User: The target is a bacterial DNA-binding protein of the MmcQ/YjbR family, possibly just one domain of it.

Target sequence: MTADEFRNLALELPGAEERSHMDHPDFRVGGKIFATLGPGEEWGMVKLTPDQQATFVEAEPEAFEPVKGGWGLKGATRVNLDTAREPGVVRALDAAWRNTAPKSLIQKYDRR

Starting nanobody: EVQLVESGGGLVQAGGSLRLSCVASGIDVEDYWLAWYRQPPGNERDWVATIDEDGTYYADSVKGRFTVSRDNAKNTLYLQMNSLEPEDTATYYCWDFFNEIWGQGTLVTVSS

Backbone model:
């Protein structure tokens, strides 16, 4: 998928806002990052839990891999945009958003 | 342009202390996901410590001995290293997650 497709999917989530940090977009809800696009927009990142990360990496190892270092140990997951498929990315972005969004916003979204 | 410049390395005896600095330009250290890595002689770079919006995190090998902090007025990331061991001998790098940029590194040598 393209970086613009990833961006659009992230911004469809309730309360999602894009911020540009030195020409590198991040996607926030409640002021906190849940996803990013990397330099050159060749990869994305989603803030998953370690258990969620393991599930996504096992299911689609060509598309999802842990970020290196301490962030990856906490579940931050790199998305290879060249190999990632939309259904998997939608689920990953939803999980990352749920991990980050204020509880009241999640409850409102779920009651719809 | 984003730049990271490490300093403060040197020769220290086992049990000693050093404070490393990473001066940033082109980013605000307050808002960024930043890390310290180290490369022991003849080995790959290993993650040491991470700072982000959620706090600070450490590799098991340095927990309780190393502390990451930042000084937003000086736009500087610090690594306070206490109770140094010969195994801590390495070139230490600071790293910017969002831009994927390394500093030049600063050498720490711990003698027994």
């Amino acid at each position: 998928m393209t970086a613009d497709e990833f961006r659009n999917l992230a911004l469809e989530l309730p309360g999602a806002e894009e911020r540009s940090h030195m020409d590198h977009p991040d996607f926030r809800v409640g002021g906190k990052i849940f996803a990013t696009l990397g330099p050159g927009e060749e990869w994305g990142m989603v803030k998953l839990t370690p258990d969620q990360q393991a599930t996504f990496v096992e299911a689609e190892p060509e598309a999802f891999e842990p970020v290196k270092g301490g962030w990856g140990l906490k579940g931050a997951t790199r998305v290879n945009l060249d190999t990632a498929r939309e259904p998997g990315v939608v689920r990953a972005l939803d999980a990352a958003w749920r991990n980050t969004a204020p509880k009241s916003l999640i409850q409102k979204y779920d009651r719809r | 342009e984003v730049q990271l410049v490490e300093s403060g390395g040197g020769l220290v005896q086992a049990g000693g202390s050093l404070r490393l600095s990473c001066v940033a330009s082109g980013i605000d250290v307050e808002d960024y996901w930043l890390a310290w890595y180290r490369q022991p002689p003849g080995n790959e770079r290993d993650w040491v410590a991470t700072i982000d919006e959620d706090g600070t995190y450490y590799a098991d090998s340095v927990k309780g001995r190393f502390t990451v902090s930042r000084d937003n007025a000086k736009n500087t990331l610090y690594l306070q290293m206490n109770s140094l061991e010969p195994e801590d001998t390495a070139t230490y790098y600071c790293w910017d997650f969002f831009n994927e940029i390394w500093g030049q590194g600063t050498l720490v040598t711990v003698s027994s």

Where is the site?

Reply: It spans target strands bearing I33, M45 and K47, a helical stretch around W71, and nearby loops. Numbering runs sequentially along each chain, without an antibody scheme. All structures and binding effects here come from computer models, not measurements.

User: Does E53->M + F98->M + N99->Q gain or lose predicted affinity against the starting design, our incumbent?

Reply: It loses predicted affinity, and no reliable pose emerges. The original residues supply, respectively, a salt bridge to target K47, packing against target I33 and T36, and a hydrogen bond to target H24. Any of these could matter.

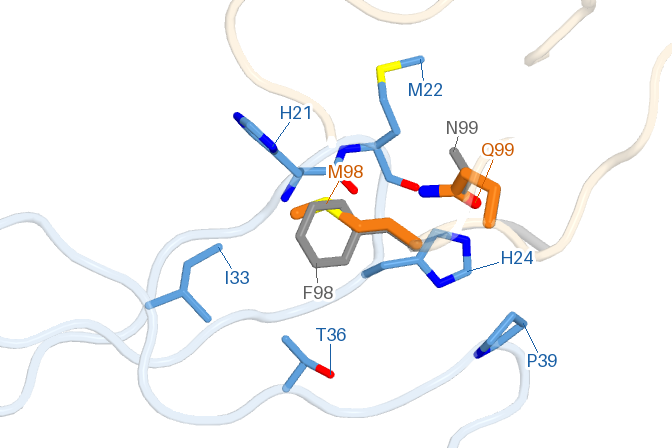
F98->M + N99->Q overlaid on the incumbent's pose near target H24, I33 and T36, with old side chains gray, new ones orange and target residues blue. Dashes in these pictures mark polar contacts in a single prediction; the text goes by what most predictions agree on, which may be fewer bonds.

User: Would you expect W33->V to help engagement?

Reply: No, it should hinder it, and the pose becomes uncertain. In CDR1, W33 lies against target I33, M45, K47 and W71, a surface that valine is probably too small to cover.

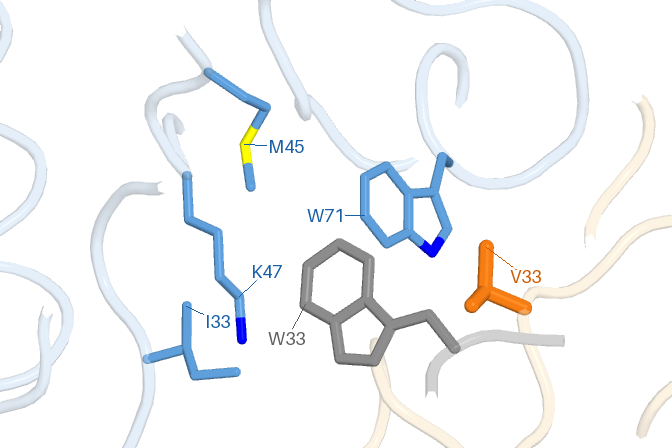
W33->V beside target I33, M45, K47 and W71.

User: Is Y32->L + W33->L + W95->M predicted to bind less or more avidly?

Reply: Less avidly, with no dependable pose. Three aromatics go at once, including Y32, which hydrogen-bonds to target H21's backbone, and W95, which rests on target W71.

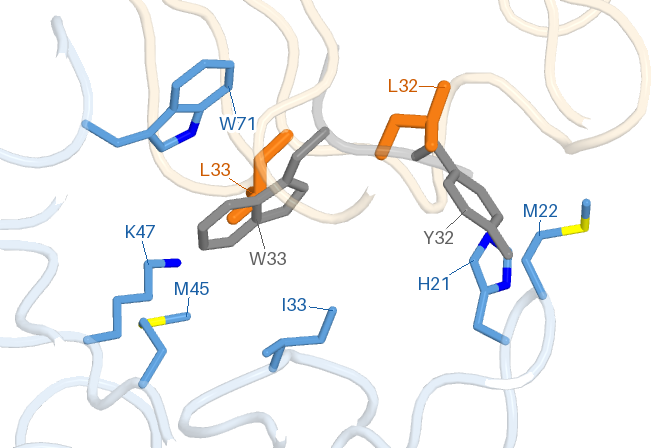
Y32->L + W33->L near target H21, M45 and W71.

User: How does affinity change with W33->Y + A35->L + N99->T?

Reply: It is predicted to fall, and the placement is unclear. Binder A35 already touches target W71, so leucine may crowd it, though the smaller ring at 33 or the change at 99 could also be responsible.

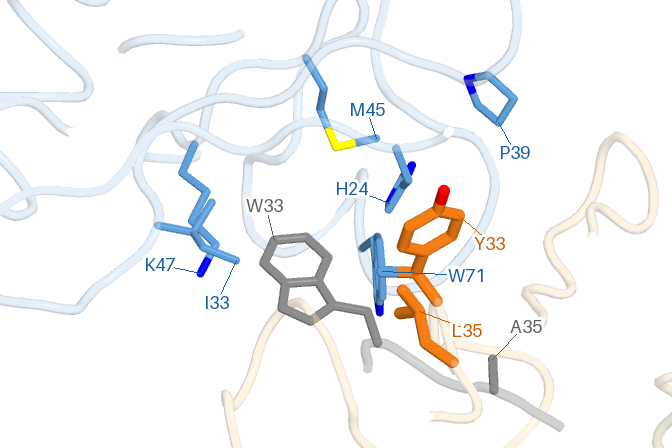
W33->Y + A35->L near target I33, K47 and W71.

User: Should W33->L help on its own?

Reply: No, it should hinder engagement, again without a trustworthy pose. Leucine is larger than valine, yet apparently still cannot replace tryptophan's broad, flat face.

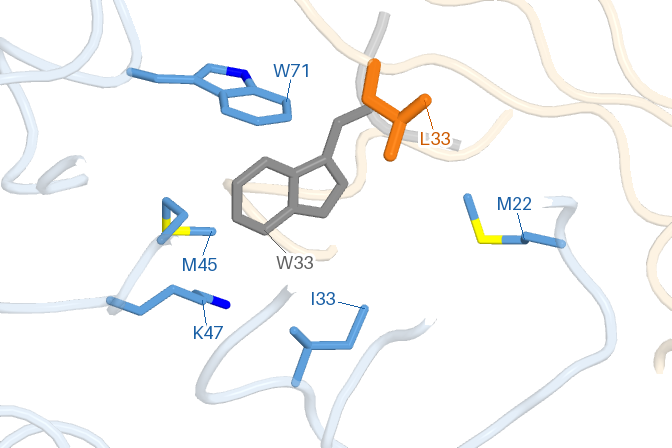
W33->L beside target I33, M45, K47 and W71.

User: Would D54->E + Y57->W + F97->E bind less or more avidly?

Reply: Less avidly, by prediction, with the pose unresolved. Binder D54 pairs with target K47, and Y57 hydrogen-bonds to target K74. F97 sits among target W43, M45, V67 and W71, where burying a charge is plausibly costly, but that substitution is not isolated.

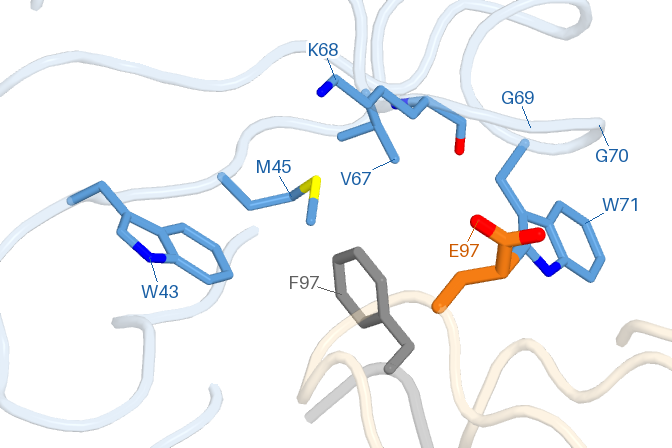
F97->E among target W43, M45, V67 and W71.

User: Does Y32->H + A35->R gain or lose affinity?

Reply: It loses computed affinity and has no convincing pose. Histidine may alter the contact with target H21, while arginine puts a long, charged side chain where alanine meets target W71.

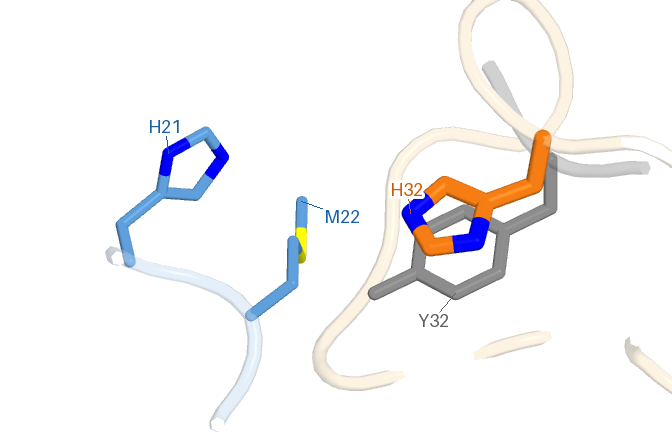
Y32->H beside target H21 and M22.

User: Do you expect D31->G + E53->D + Y57->K to help?

Reply: No, it should hinder engagement, and no clear pose forms. Binder D31 only grazes the target. Shortening E53 may strain its bridge to target K47, and lysine at 57 could repel target K74.

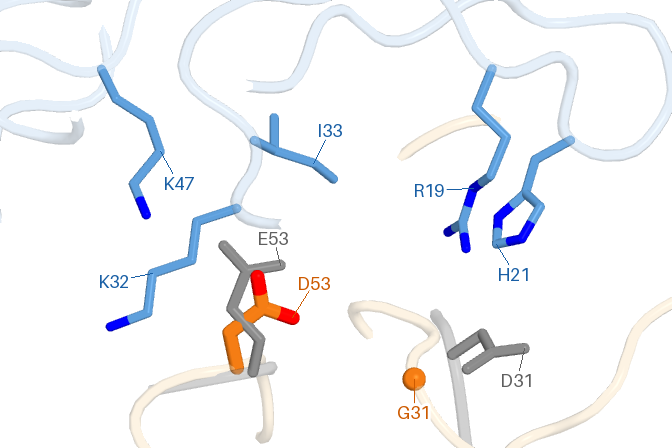
D31->G + E53->D overlaid on the incumbent's pose near target R19, H21 and K47.

User: Is W33->I + E100->Y a less or more avid binder?

Reply: Less avid in the model, which cannot place it reliably. Besides losing W33's ring, it gives up the acid that bridges to target R78 and lies against target P39 and W43.

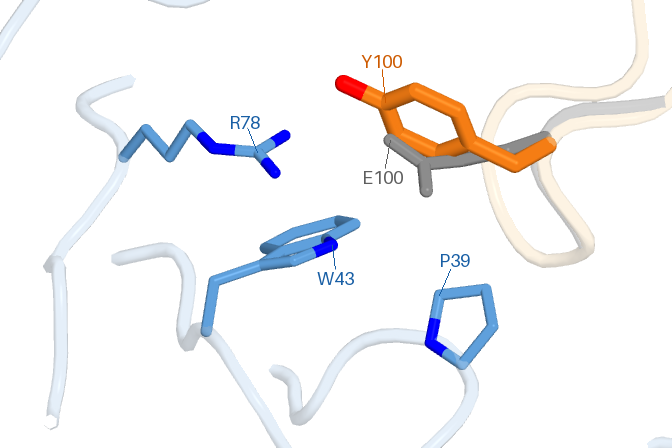
E100->Y overlaid on the incumbent's pose near target P39, W43 and R78.

User: What happens to affinity with G26->D + W95->N?

Reply: Predicted affinity drops, and the pose is doubtful. Binder G26 hardly reaches target M22, though glycine may matter for loop shape. Asparagine at 95 removes an aromatic partner for target W71.

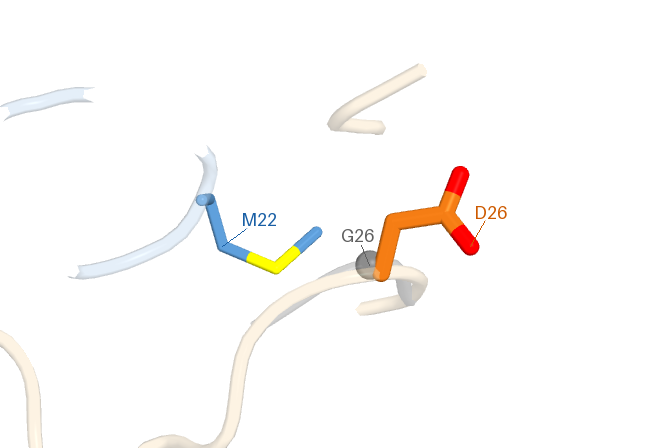
G26->D overlaid on the incumbent's pose near target M22.

User: Would you expect D31->E + Y32->S to help?

Reply: Yes, it should help greatly, and this mutant becomes the incumbent. Where D31 merely brushed target R19 and H21, the longer E31 forms a salt bridge with R19. Serine gives up Y32's hold on target H21 and makes no steady contact. The bridge is a plausible cause, but the two effects cannot be separated.

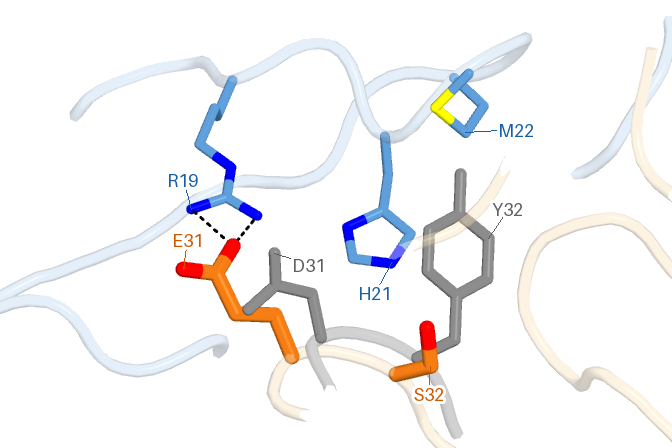
D31->E + Y32->S beside target R19, H21 and M22.

User: Against that incumbent, is E53->F + F97->Y + N99->R less or more avid?

Reply: Far less avid, by prediction, with no credible pose. Phenylalanine cannot reproduce E53's bridge to target K47 or its hydrogen bond to target I33's backbone. Tyrosine adds a hydroxyl to F97's nonpolar surroundings, while N99 has little contact to lose here.

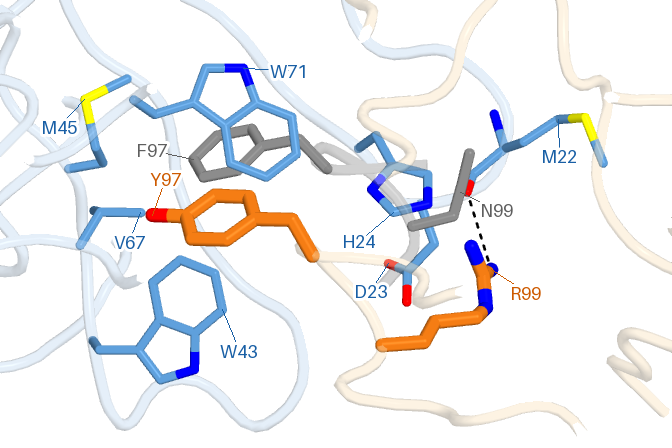
F97->Y + N99->R near target H24, W43, M45 and W71.

User: Does W95->F + F98->Y + N99->I gain or lose affinity?

Reply: It loses a great deal of predicted affinity, and its pose is uncertain. In the incumbent's CDR3, W95 meets target W71, and F98 meets target H24, I33 and T36. Both positions stay aromatic, so the old contacts offer no clear explanation.

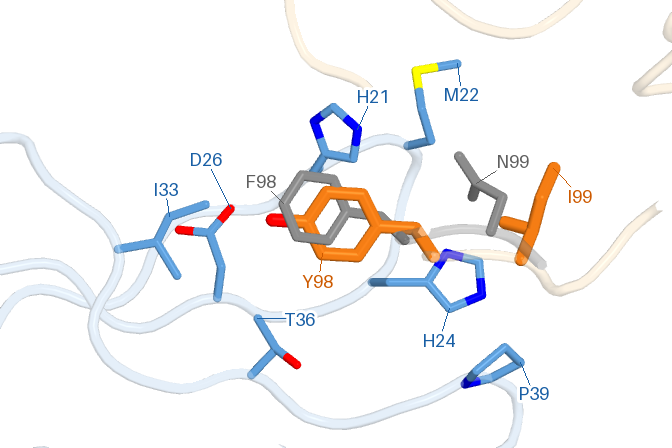
F98->Y + N99->I near target H24, I33 and T36.

User: Should T50->V help engagement?

Reply: Yes, it should help, and it is carried forward. Both residues pack against target W71 from CDR2. Valine swaps a hydroxyl for a methyl at similar size, which probably suits the ring better.

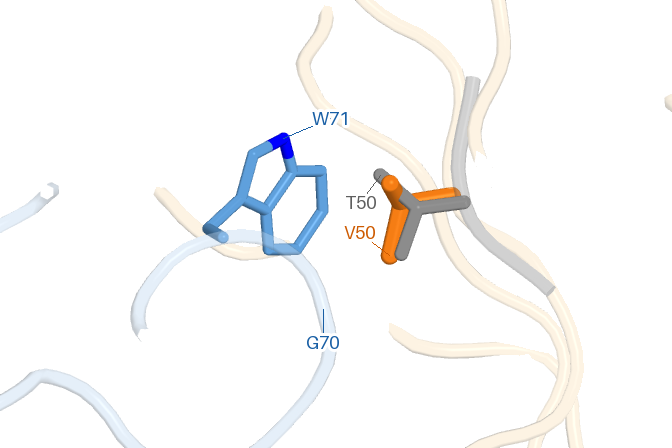
T50->V beside target G70 and W71.

User: Would W33->Y + V50->I bind less or more avidly?

Reply: Less avidly, the model predicts. Y33 keeps target I33 and W71 and hydrogen-bonds to target K47, but loses target M45. I50 reaches target G70 as well as W71. Elsewhere, binder E53 gains packing on target K32, and E100 leaves target W43. Reduced coverage at 33 would fit the earlier mutants, though isoleucine may contribute.

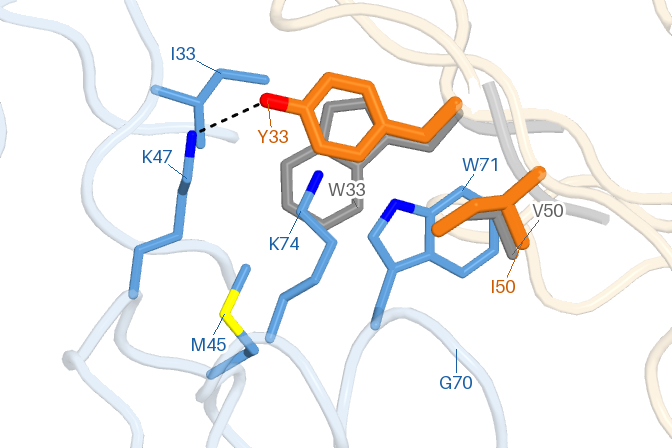
W33->Y + V50->I near target M45, K47, G70 and W71.

User: Does Y57->W + W95->F + F98->V gain or lose affinity?

Reply: It gains predicted affinity and becomes the incumbent. W57 trades contact with target L73 for W71, keeps target G70 and K74, and hydrogen-bonds to G70's backbone. F95 packs against target W71, which W95 only skimmed in the previous incumbent. V98 leaves target I33 and T36 for H24 and D26, its backbone hydrogen-bonding to H24.

Binder E31 also gains a backbone hydrogen bond to target R28, and V50 and E53 add packing. Binder D52, N99 and E100 lose polar links to target K74, H24 and R78, respectively. Closer packing around target W71 may outweigh those losses, but no single substitution earns the credit. Y57->W and W95->F each appeared in a losing mutant, so context seems to matter.

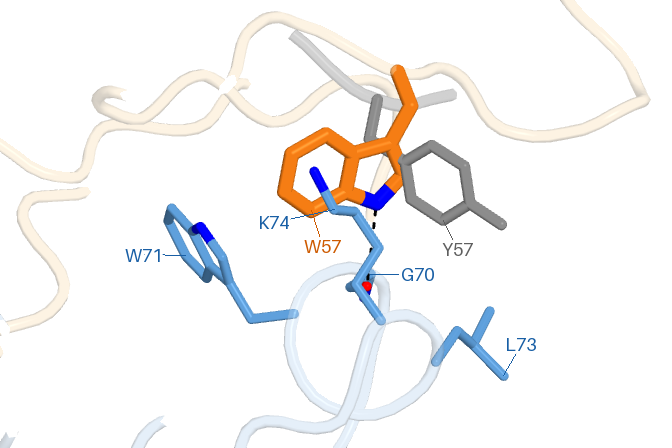
Y57->W beside target G70, W71, L73 and K74.

User: Would you expect D52->G + D54->A to help?

Reply: No, it should hinder engagement severely, leaving no reliable pose. Binder D52 scarcely touches target W71, but D54 bridges to target K47. Losing that bridge, or loosening CDR2 with glycine, could explain it.

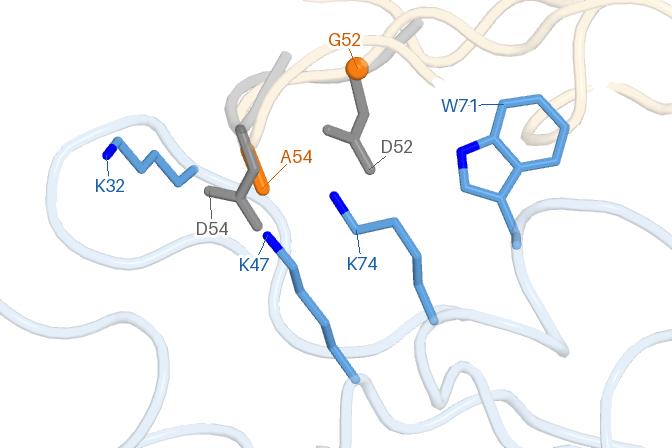
D52->G + D54->A overlaid on the incumbent's pose near target K47, W71 and K74.

User: Which design is best overall?

Reply: The one carrying D31->E + Y32->S + T50->V + Y57->W + W95->F + F98->V. It is predicted to bind far better than the start, with a confidently modelled interface.

Its sequence: EVQLVESGGGLVQAGGSLRLSCVASGIDVEESWLAWYRQPPGNERDWVAVIDEDGTWYADSVKGRFTVSRDNAKNTLYLQMNSLEPEDTATYYCFDFVNEIWGQGTLVTVSS

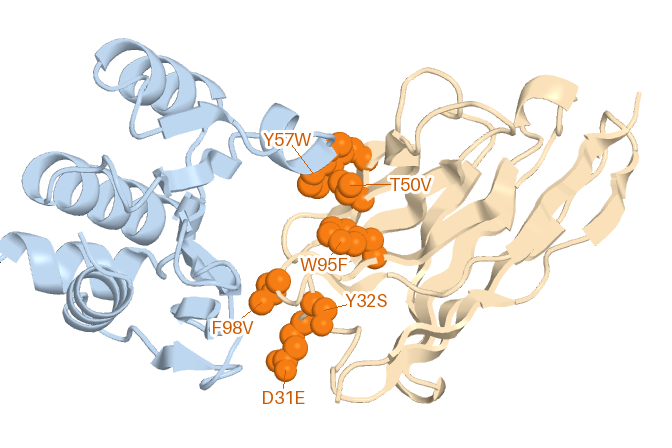
The final complex, with the target pale blue, the binder pale orange and side chains that differ from the start as orange spheres.

User: What does this target want from a binder?

Reply: The predictions favor a nonpolar cradle around target W71, made of binder W33, A35, V50, W57, F95 and F97, with framework W47 against target G69, G70 and L73. The clearest single-substitution evidence supports tryptophan at 33 and valine over threonine at 50.

Around that core, they favor acids facing basic residues: binder E31 for target R19, and D54 for target K47. Binder E53 and V98 add hydrogen bonds involving backbone atoms, to target I33 and H24.

They disfavor shrinking W33. With less certainty, since these substitutions came in groups, they also argue against bulk at 35, polar groups at 95 or 97, and removing the CDR2 acids.